The target is a PTS EIIB type-3 domain-containing protein.

Target sequence: MNRNKPKIAEQSPKKIFLFDMIFSLISSDGLLQTQRLERKLTHFFQKAQKNVSVKVYDSSQIDKEAKRADILLLTPLLGYAKDKIESQFPEIPVFVISKEEYGTLDVEKIVEKLGTLYK

Starting binder sequence: GLEENFRRVAKEVERRFRGEPIVTRRLIRQVFDDIAAEMRHFYVEPTLEDLLDTVGHKVQLMVAAAN

Here is the predicted structure of the unmutated complex.
Amino acid sequence: MNRNKPKIAEQSPKKIFLFDMIFSLISSDGLLQTQRLERKLTHFFQKAQKNVSVKVYDSSQIDKEAKRADILLLTPLLGYAKDKIESQFPEIPVFVISKEEYGTLDVEKIVEKLGTLYK
Amino acid sequence: GLEENFRRVAKEVERRFRGEPIVTRRLIRQVFDDIAAEMRHFYVEPTLEDLLDTVGHKVQLMVAAAN
């Protein structure tokens, strides 16, 4: 019986969209690293009992998809575009994952940067 | 221009990744051209600083994956 599960699933989740450089420009190994990051972030929020979804997109999908996000995360390869993306979506907070955070998949440090925005 | 920026980026990447067999001038050219094209797709004018940082990081990820 699922009555003991957190009740946060009764609302739509906070949507974190993780944007990477265009997929045609990254190797399958690079895409795997970003997918690993997504899985670790999802796991972190599940363990913390937060109603948060994480989805990976590439940069070609920004114009179509980003407006639906509550938070935009950019991989370091897309960090050069932070100011442009902030201008395009001024009501959505934008964060760049550092090279160190991405390379080590430091989910705790990434989440710390988000503060309480995912709550 | 972009060809001058390529020469500077390639020199620094070759120095930084000396001894890595996958890091060839051909690889650096491909990575550089792809990244510059993406920056222009976003209407971000490629600068030497952004190109070096982004190309350098991309090559670093490729080297790590090749281990």
């Amino acid at each position: 019986m699922n009555r003991n599960k957190p009740k946060i699933a009764e609302q739509s989740p906070k949507k974190i969209f993780l944007f990477d450089m265009i997929f045609s420009l990254i190797s399958s190994d690079g895409l795997l690293q970003t997918q690993r990051l997504e899985r670790k972030l999802t796991h972190f929020f599940q363990k913390a009992q937060k109603n948060v979804s994480v989805k990976v997109y590439d940069s070609s999908q920004i114009d179509k998809e980003a407006k639906r996000a509550d938070i935009l995360l950019l991989t370091p390869l897309l960090g050069y575009a932070k100011d442009k993306i902030e201008s395009q979506f001024p009501e959505i907070p934008v964060f760049v994952i550092s090279k160190e955070e991405y390379g080590t998949l430091d989910v705790e440090k990434i989440v710390e940067k988000l503060g309480t925005l995912y709550k | 221009g972009l060809e001058e920026n390529f020469r500077r980026v390639a020199k620094e990447v070759e120095r930084r990744f000396r001894g890595e067999p996958i890091v060839t001038r051909r690889l650096i050219r491909q990575v550089f051209d792809d990244i510059a094209a993406e920056m222009r797709h976003f209407y971000v004018e490629p600068t030497l600083e952004d190109l070096l940082d982004t190309v350098g990081h991309k090559v670093q990820l490729m080297v790590a994956a090749a281990n």

Every structure and outcome here is a computed prediction, with no affinity measurement behind it.

## Round 1: H57→R

Binder H57, on helix 3, rests against target P76, L77 and K99. With arginine there, the design ranks far worse than the start, which remains the baseline. No reliable binding pose emerges. A compact ring probably suits this patch better than a long cation beside the target's lysine.

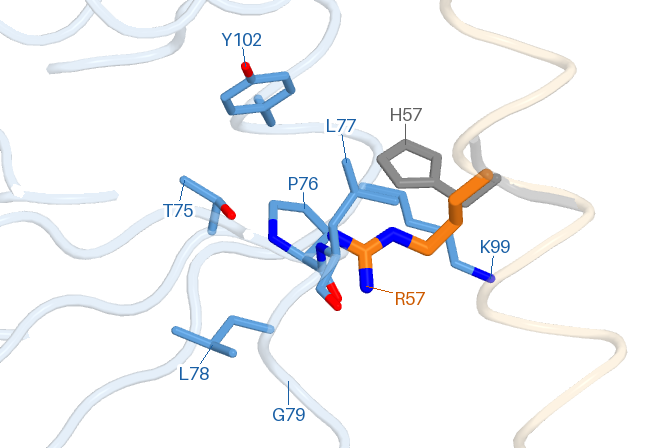
H57→R overlaid on the earlier pose near target P76, L77 and K99, with the old side chain gray, the new orange and target residues blue. The close-ups each come from a single predicted structure, whose polar contacts are dashed; the text goes by what most predictions agree on, which may be fewer bonds.

## Round 2: D34→E

On binder helix 2, D34 touches target L25. Glutamate comes out ahead in the prediction and joins the baseline. It hydrogen-bonds to the target's S24 and L25 backbone and meets target I26, as binder Q30 and V31 now do too. The extra methylene likely brings the carboxylate within reach of this loop.

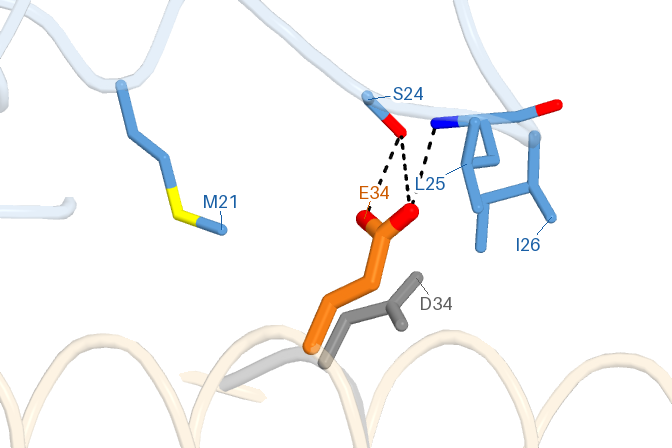
D34→E beside target S24, L25 and I26.

## Round 3: M39→F

Binder M39, on helix 2, lies against target Y80. The phenylalanine variant is predicted to bind much more weakly and is dropped. It cannot be placed with confidence, suggesting that a rigid ring fits the tyrosine less well than flexible methionine.

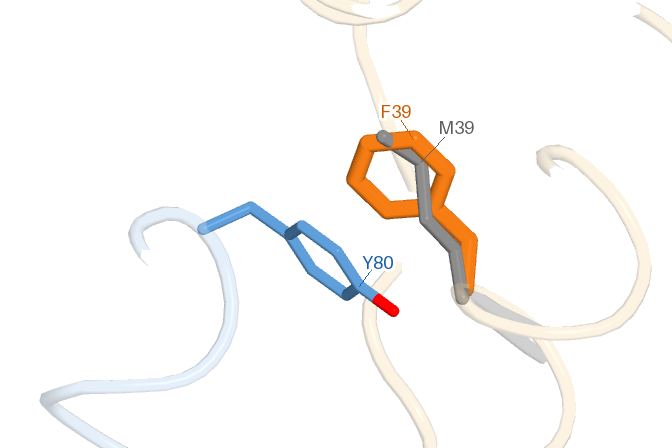
M39→F beside target Y80.

## Round 4: V31→H

Histidine replaces binder V31, a helix 2 contact with target I26. The variant falls far behind in the prediction, so valine stays. Its pose is uncertain, but a larger, polar ring plausibly spoils a close fit between two aliphatic side chains.

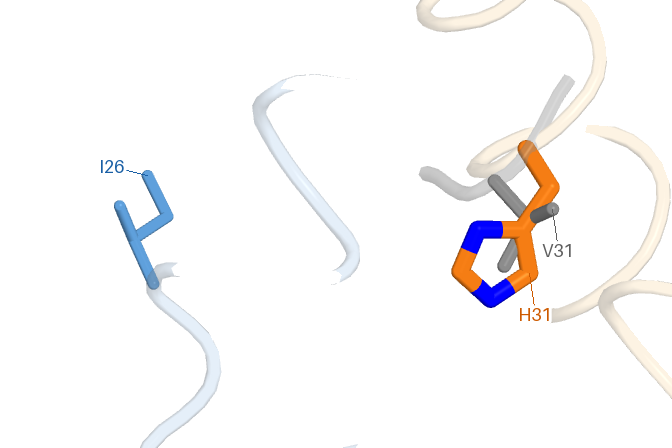
V31→H next to target I26.

## Round 5: E38→I + L61→Y

Binder E38, on helix 2, touches target M21 and hydrogen-bonds to target S59, while L61 on helix 3 meets target Y102. The pair ranks far worse and is set aside. No dependable complex is modelled, and the cause could be the lost polar group, the added bulk or both.

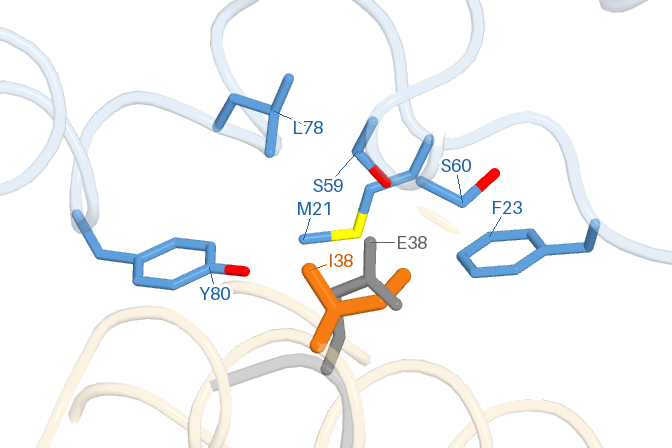
E38→I among target M21, S59 and Y80.

## Round 6: E34→D + L61→I

Binder E34, which holds the target's S24 to I26 loop, returns to aspartate, and L61, against target Y102, becomes isoleucine. Together they are predicted to be very harmful, and neither is kept. D34 has no lasting contact, binder Q30 and V31 leave target I26, and I61 touches target L77 instead. Round 2 suggests that the shorter acid explains some of the loss; isoleucine's share is unknown.

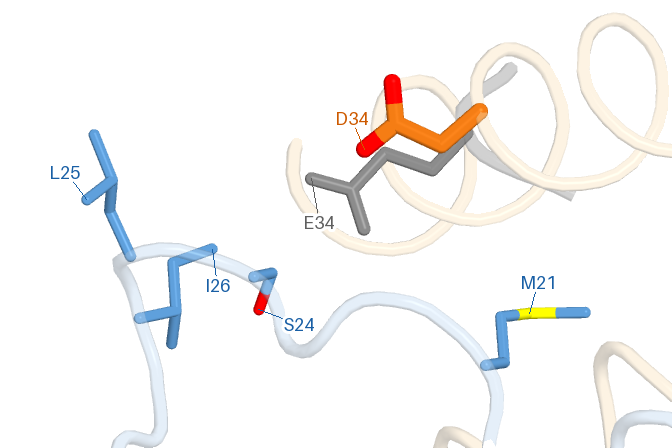
E34→D near target S24, L25 and I26.

## Round 7: V31→G + E34→V

Both binder residues touch target I26, and E34 also supplies hydrogen bonds to that loop. The double mutant ranks far worse than the baseline and has no convincing pose. Glycine removes a nonpolar contact and may loosen the helix, while a valine side chain cannot hydrogen-bond, so either could be responsible.

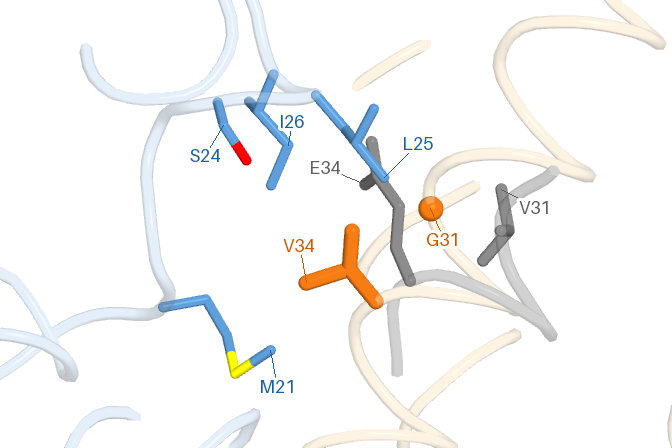
V31→G + E34→V facing target S24, L25 and I26.

## Round 8: L61→Y

Tyrosine now replaces binder L61, the partner of target Y102, on its own. Predicted binding is much weaker, and leucine stays. The complex is again poorly defined, perhaps because the ring is too bulky for this site. This mutation could account for round 5 by itself, leaving the effect of E38→I unresolved.

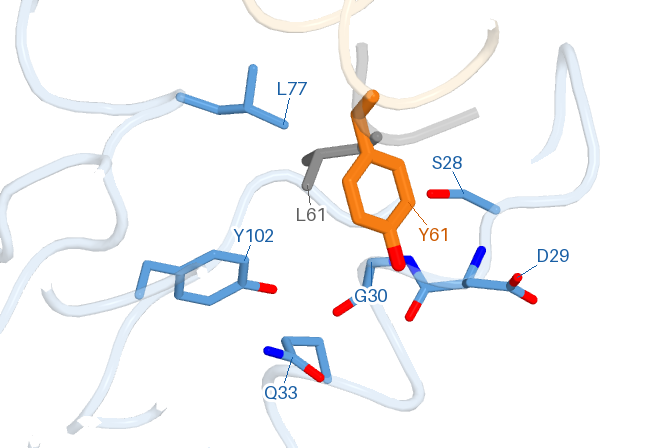
L61→Y near target D29, L77 and Y102.

## Round 9: K58→R

Binder K58, on helix 3, leans on target L77. Despite preserving the charge, arginine comes out far behind the baseline in the prediction. It still meets that leucine, and binder E38 gains a hydrogen bond to the target's I22 backbone. However, binder E34 and D50 lose their packing against target S24 and Y80, respectively, hinting that the broader guanidinium group shifts how the helices sit.

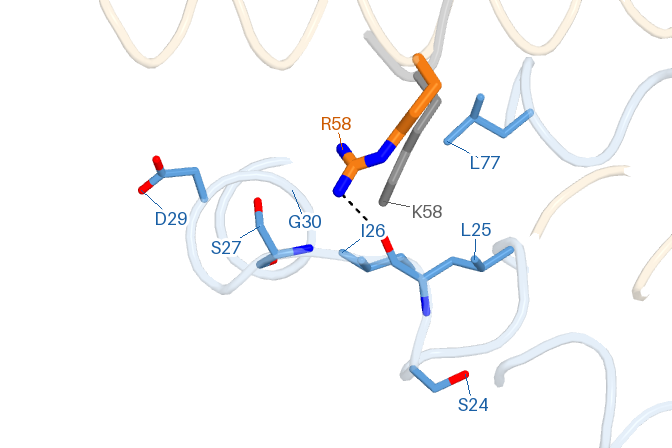
K58→R with target L25, D29 and L77.

## Round 10: V31→L + M39→A

The binder's contact with target I26 grows, and its contact with target Y80 shrinks. This combination ranks far worse and is discarded. Both contacts survive, A39 adds a backbone hydrogen bond to the tyrosine, and binder L31, E34 and I35 reach target F23. Alanine may cover too little of the tyrosine, but the two mutations are not separated.

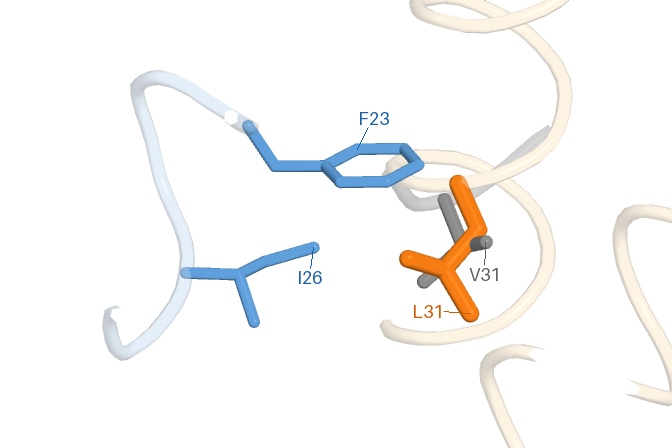
V31→L beside target F23 and I26.

## Round 11: D53→H

On helix 3, binder D53 forms a salt bridge with target K99. Histidine is predicted to be very harmful, so aspartate remains. H53 touches and hydrogen-bonds to the lysine, while binder D50 leaves target Y80. A mostly neutral ring is probably a poor substitute for a complementary charge.

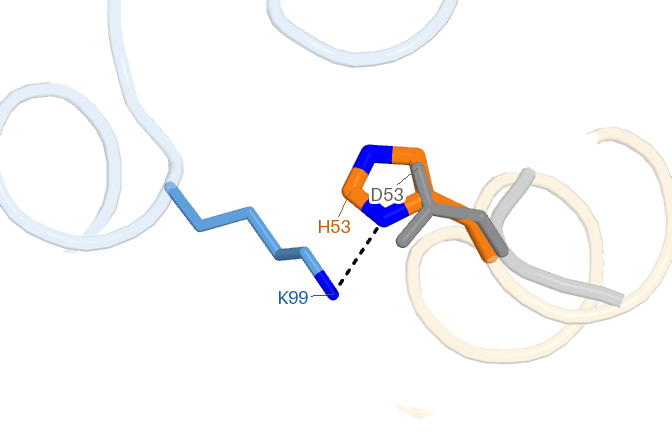
D53→H opposite target K99.

## Round 12: M39→H

Histidine takes the place of binder M39 against target Y80. The result ranks far worse than the baseline. The contact persists and binder F42 gains target A81 and I85, though binder D50 loses the tyrosine. As with phenylalanine, a ring seems unable to reproduce methionine's pliable, nonpolar fit.

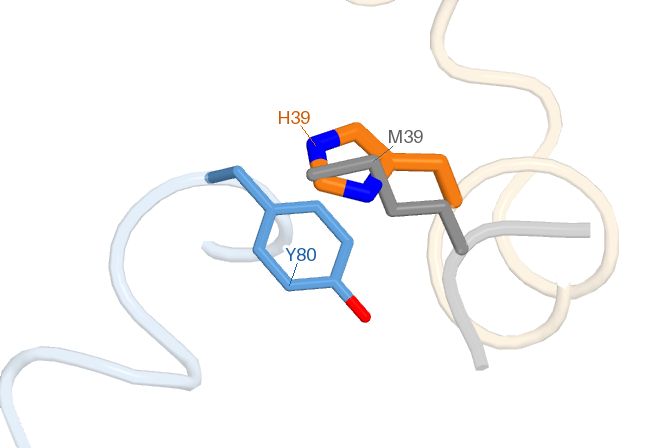
M39→H next to target Y80.

## Round 13: E38→Y

Binder E38 contacts target M21 and hydrogen-bonds to target S59. With tyrosine, the design is predicted to bind far more weakly, and glutamate is retained. Y38 touches both residues and hydrogen-bonds to the target's D58 and I22 backbone. The bond to the serine disappears, as does binder E34's bond to the target's L25 backbone, so fitting the ring may disturb more useful interactions.

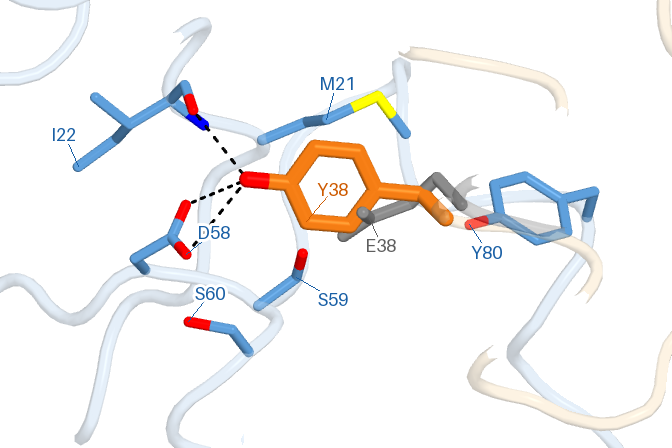
E38→Y among target M21, I22, D58 and S59.

## Round 14: M39→H + K58→V

These mutations alter the binder's contacts with target Y80 and L77, respectively. The prediction puts the pair far behind the baseline. Both contacts remain and V58 adds target F23, but binder Q30 and V31 slip off target I26. Since M39→H ranks far worse alone, valine's own effect cannot be judged.

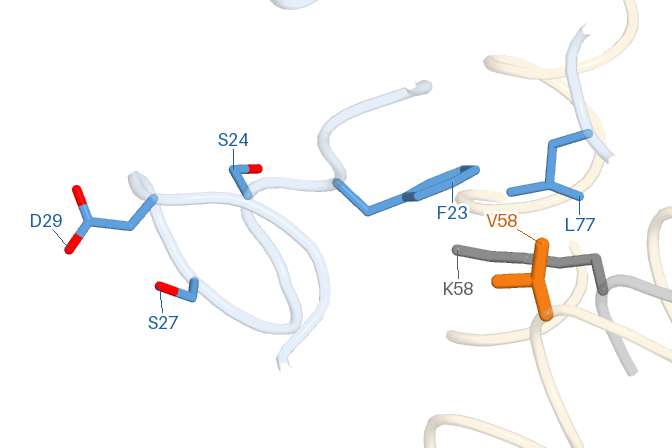
K58→V near target F23 and L77.

## Round 15: H41→R

Binder H41, on helix 2, has no consistent partner on the target. Arginine ranks better and enters the baseline. It hydrogen-bonds to the backbone of target S59 and touches target S60, while binder E34 engages the target's F23 to L25 stretch more fully. The long side chain likely spans a gap that histidine cannot, helping to seat the helix.

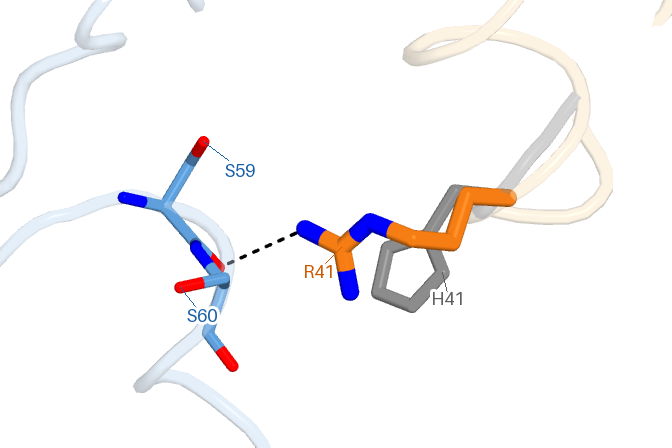
H41→R beside target S59 and S60.

## Round 16: F42→L + D50→K

Binder F42, on helix 2, spreads across target S59, I62, L78, Y80, A81 and I85, and D50 on helix 3 touches target Y80. The double mutant is predicted to bind more tightly and becomes the baseline. L42 and K50 both contact only that tyrosine, binder T54 joins them, and binder Y43 reaches target K84. A smaller side chain at 42 may let the helices settle, or lysine's methylenes may suit the ring better than a carboxylate. Neither mutation can be credited alone.

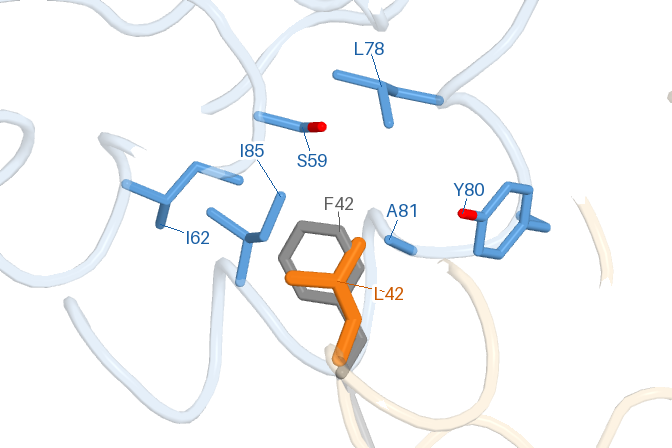
F42→L among target I62, L78, Y80 and I85.

## Round 17: K58→I

Binder K58 now lies against target F23 and L77. Isoleucine ranks far worse, so lysine stays. I58 keeps both partners, yet binder E34 loses target L25 and binder Q30 loses target I26. As with arginine, contacts along the target loop suffer, which suggests that lysine's slender shape matters to the overall fit.

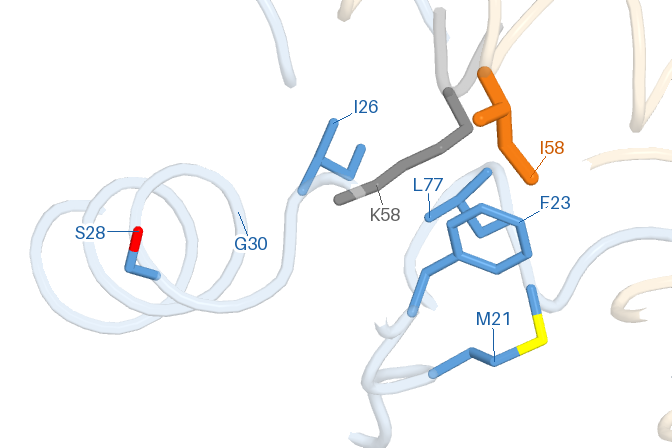
K58→I with target F23, I26 and L77.

## Round 18: Y43→G

Binder Y43, in the loop between helices 2 and 3, touches target K84. Glycine is predicted to be harmless, ranking about level, and the baseline is unchanged. G43 only grazes the lysine, but neighboring binder V44 picks up the contact and may compensate for the missing ring.

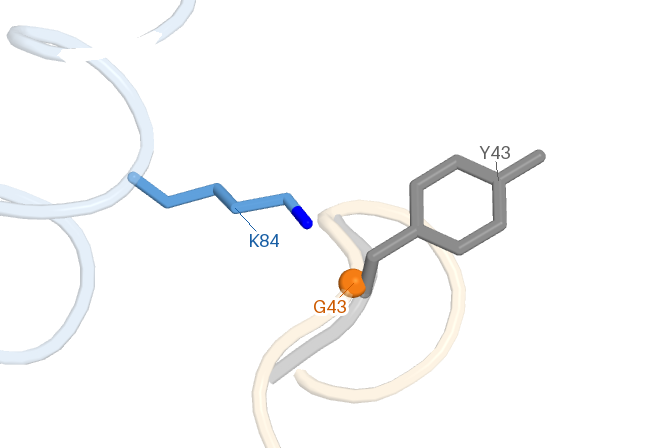
Y43→G beside target K84.

## Round 19: V31→Q

Glutamine replaces binder V31 against target I26. It comes out far behind in the prediction and is not adopted. Q31 finds no stable partner, binder Q30 also leaves the isoleucine, and binder E34 loses its hydrogen bonds to target S24. Valine's small nonpolar contact probably helps position the loop for those bonds.

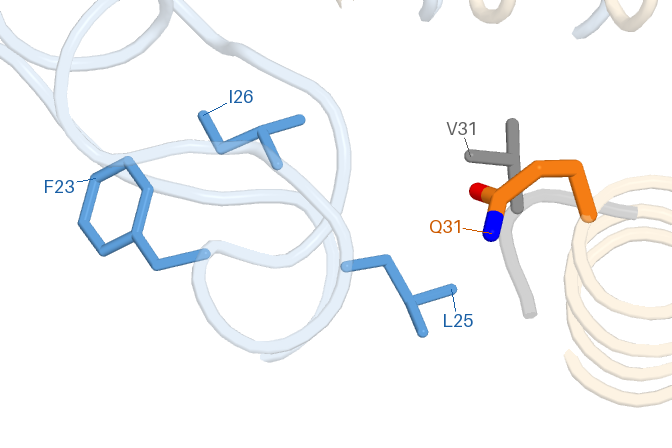
V31→Q near target F23, L25 and I26.

## The final design

The best design is the round 16 baseline, carrying D34→E + H41→R + F42→L + D50→K. It ranks far better than the start, and its interface is predicted with confidence.

Final binder sequence: GLEENFRRVAKEVERRFRGEPIVTRRLIRQVFDEIAAEMRRLYVEPTLEKLLDTVGHKVQLMVAAAN

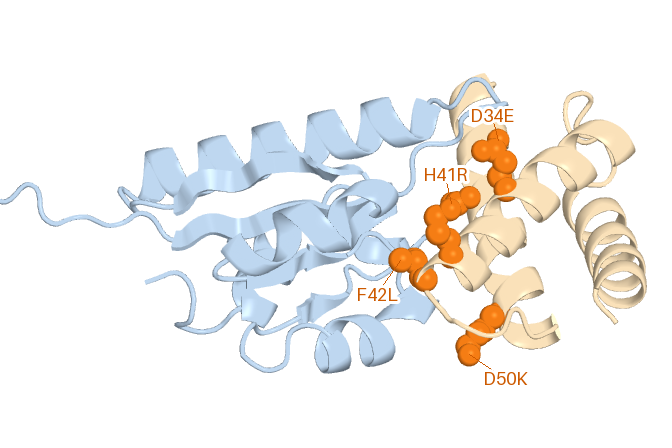
The final complex, with the target pale blue, the binder pale orange and side chains that differ from the start as orange spheres.

## What this target wants

On binder helix 2, the predictions favor a small nonpolar valine at 31 against target I26, and a glutamate at 34 long enough to hydrogen-bond to the target's S24 and L25 backbone. Binder I35 covers target M21 and F23, and E38 bonds to target S59. Arginine is preferred to histidine at 41, although its contacts do not persist in the final model.

Target Y80 is surrounded by binder M39, L42, V44, K50 and T54. Flexible methionine is favored at 39, while L42 and K50 are supported only as a pair. On helix 3, the predictions favor an acid at 53 for target K99, histidine at 57 against target P76 and L77, lysine at 58 across target F23 and L77, and leucine at 61 against target Y102. The binder's side chain at 43 appears dispensable.

The substitutions to avoid in the binder are rings at 31, 38, 39, 53 or 61, glutamine at 31, arginine at 57 or 58, and isoleucine at 58. Several of these add contacts and still rank far worse, so the predictions favor preserving the fit around the target's F23 to I26 loop and Y80 over simply touching more surface.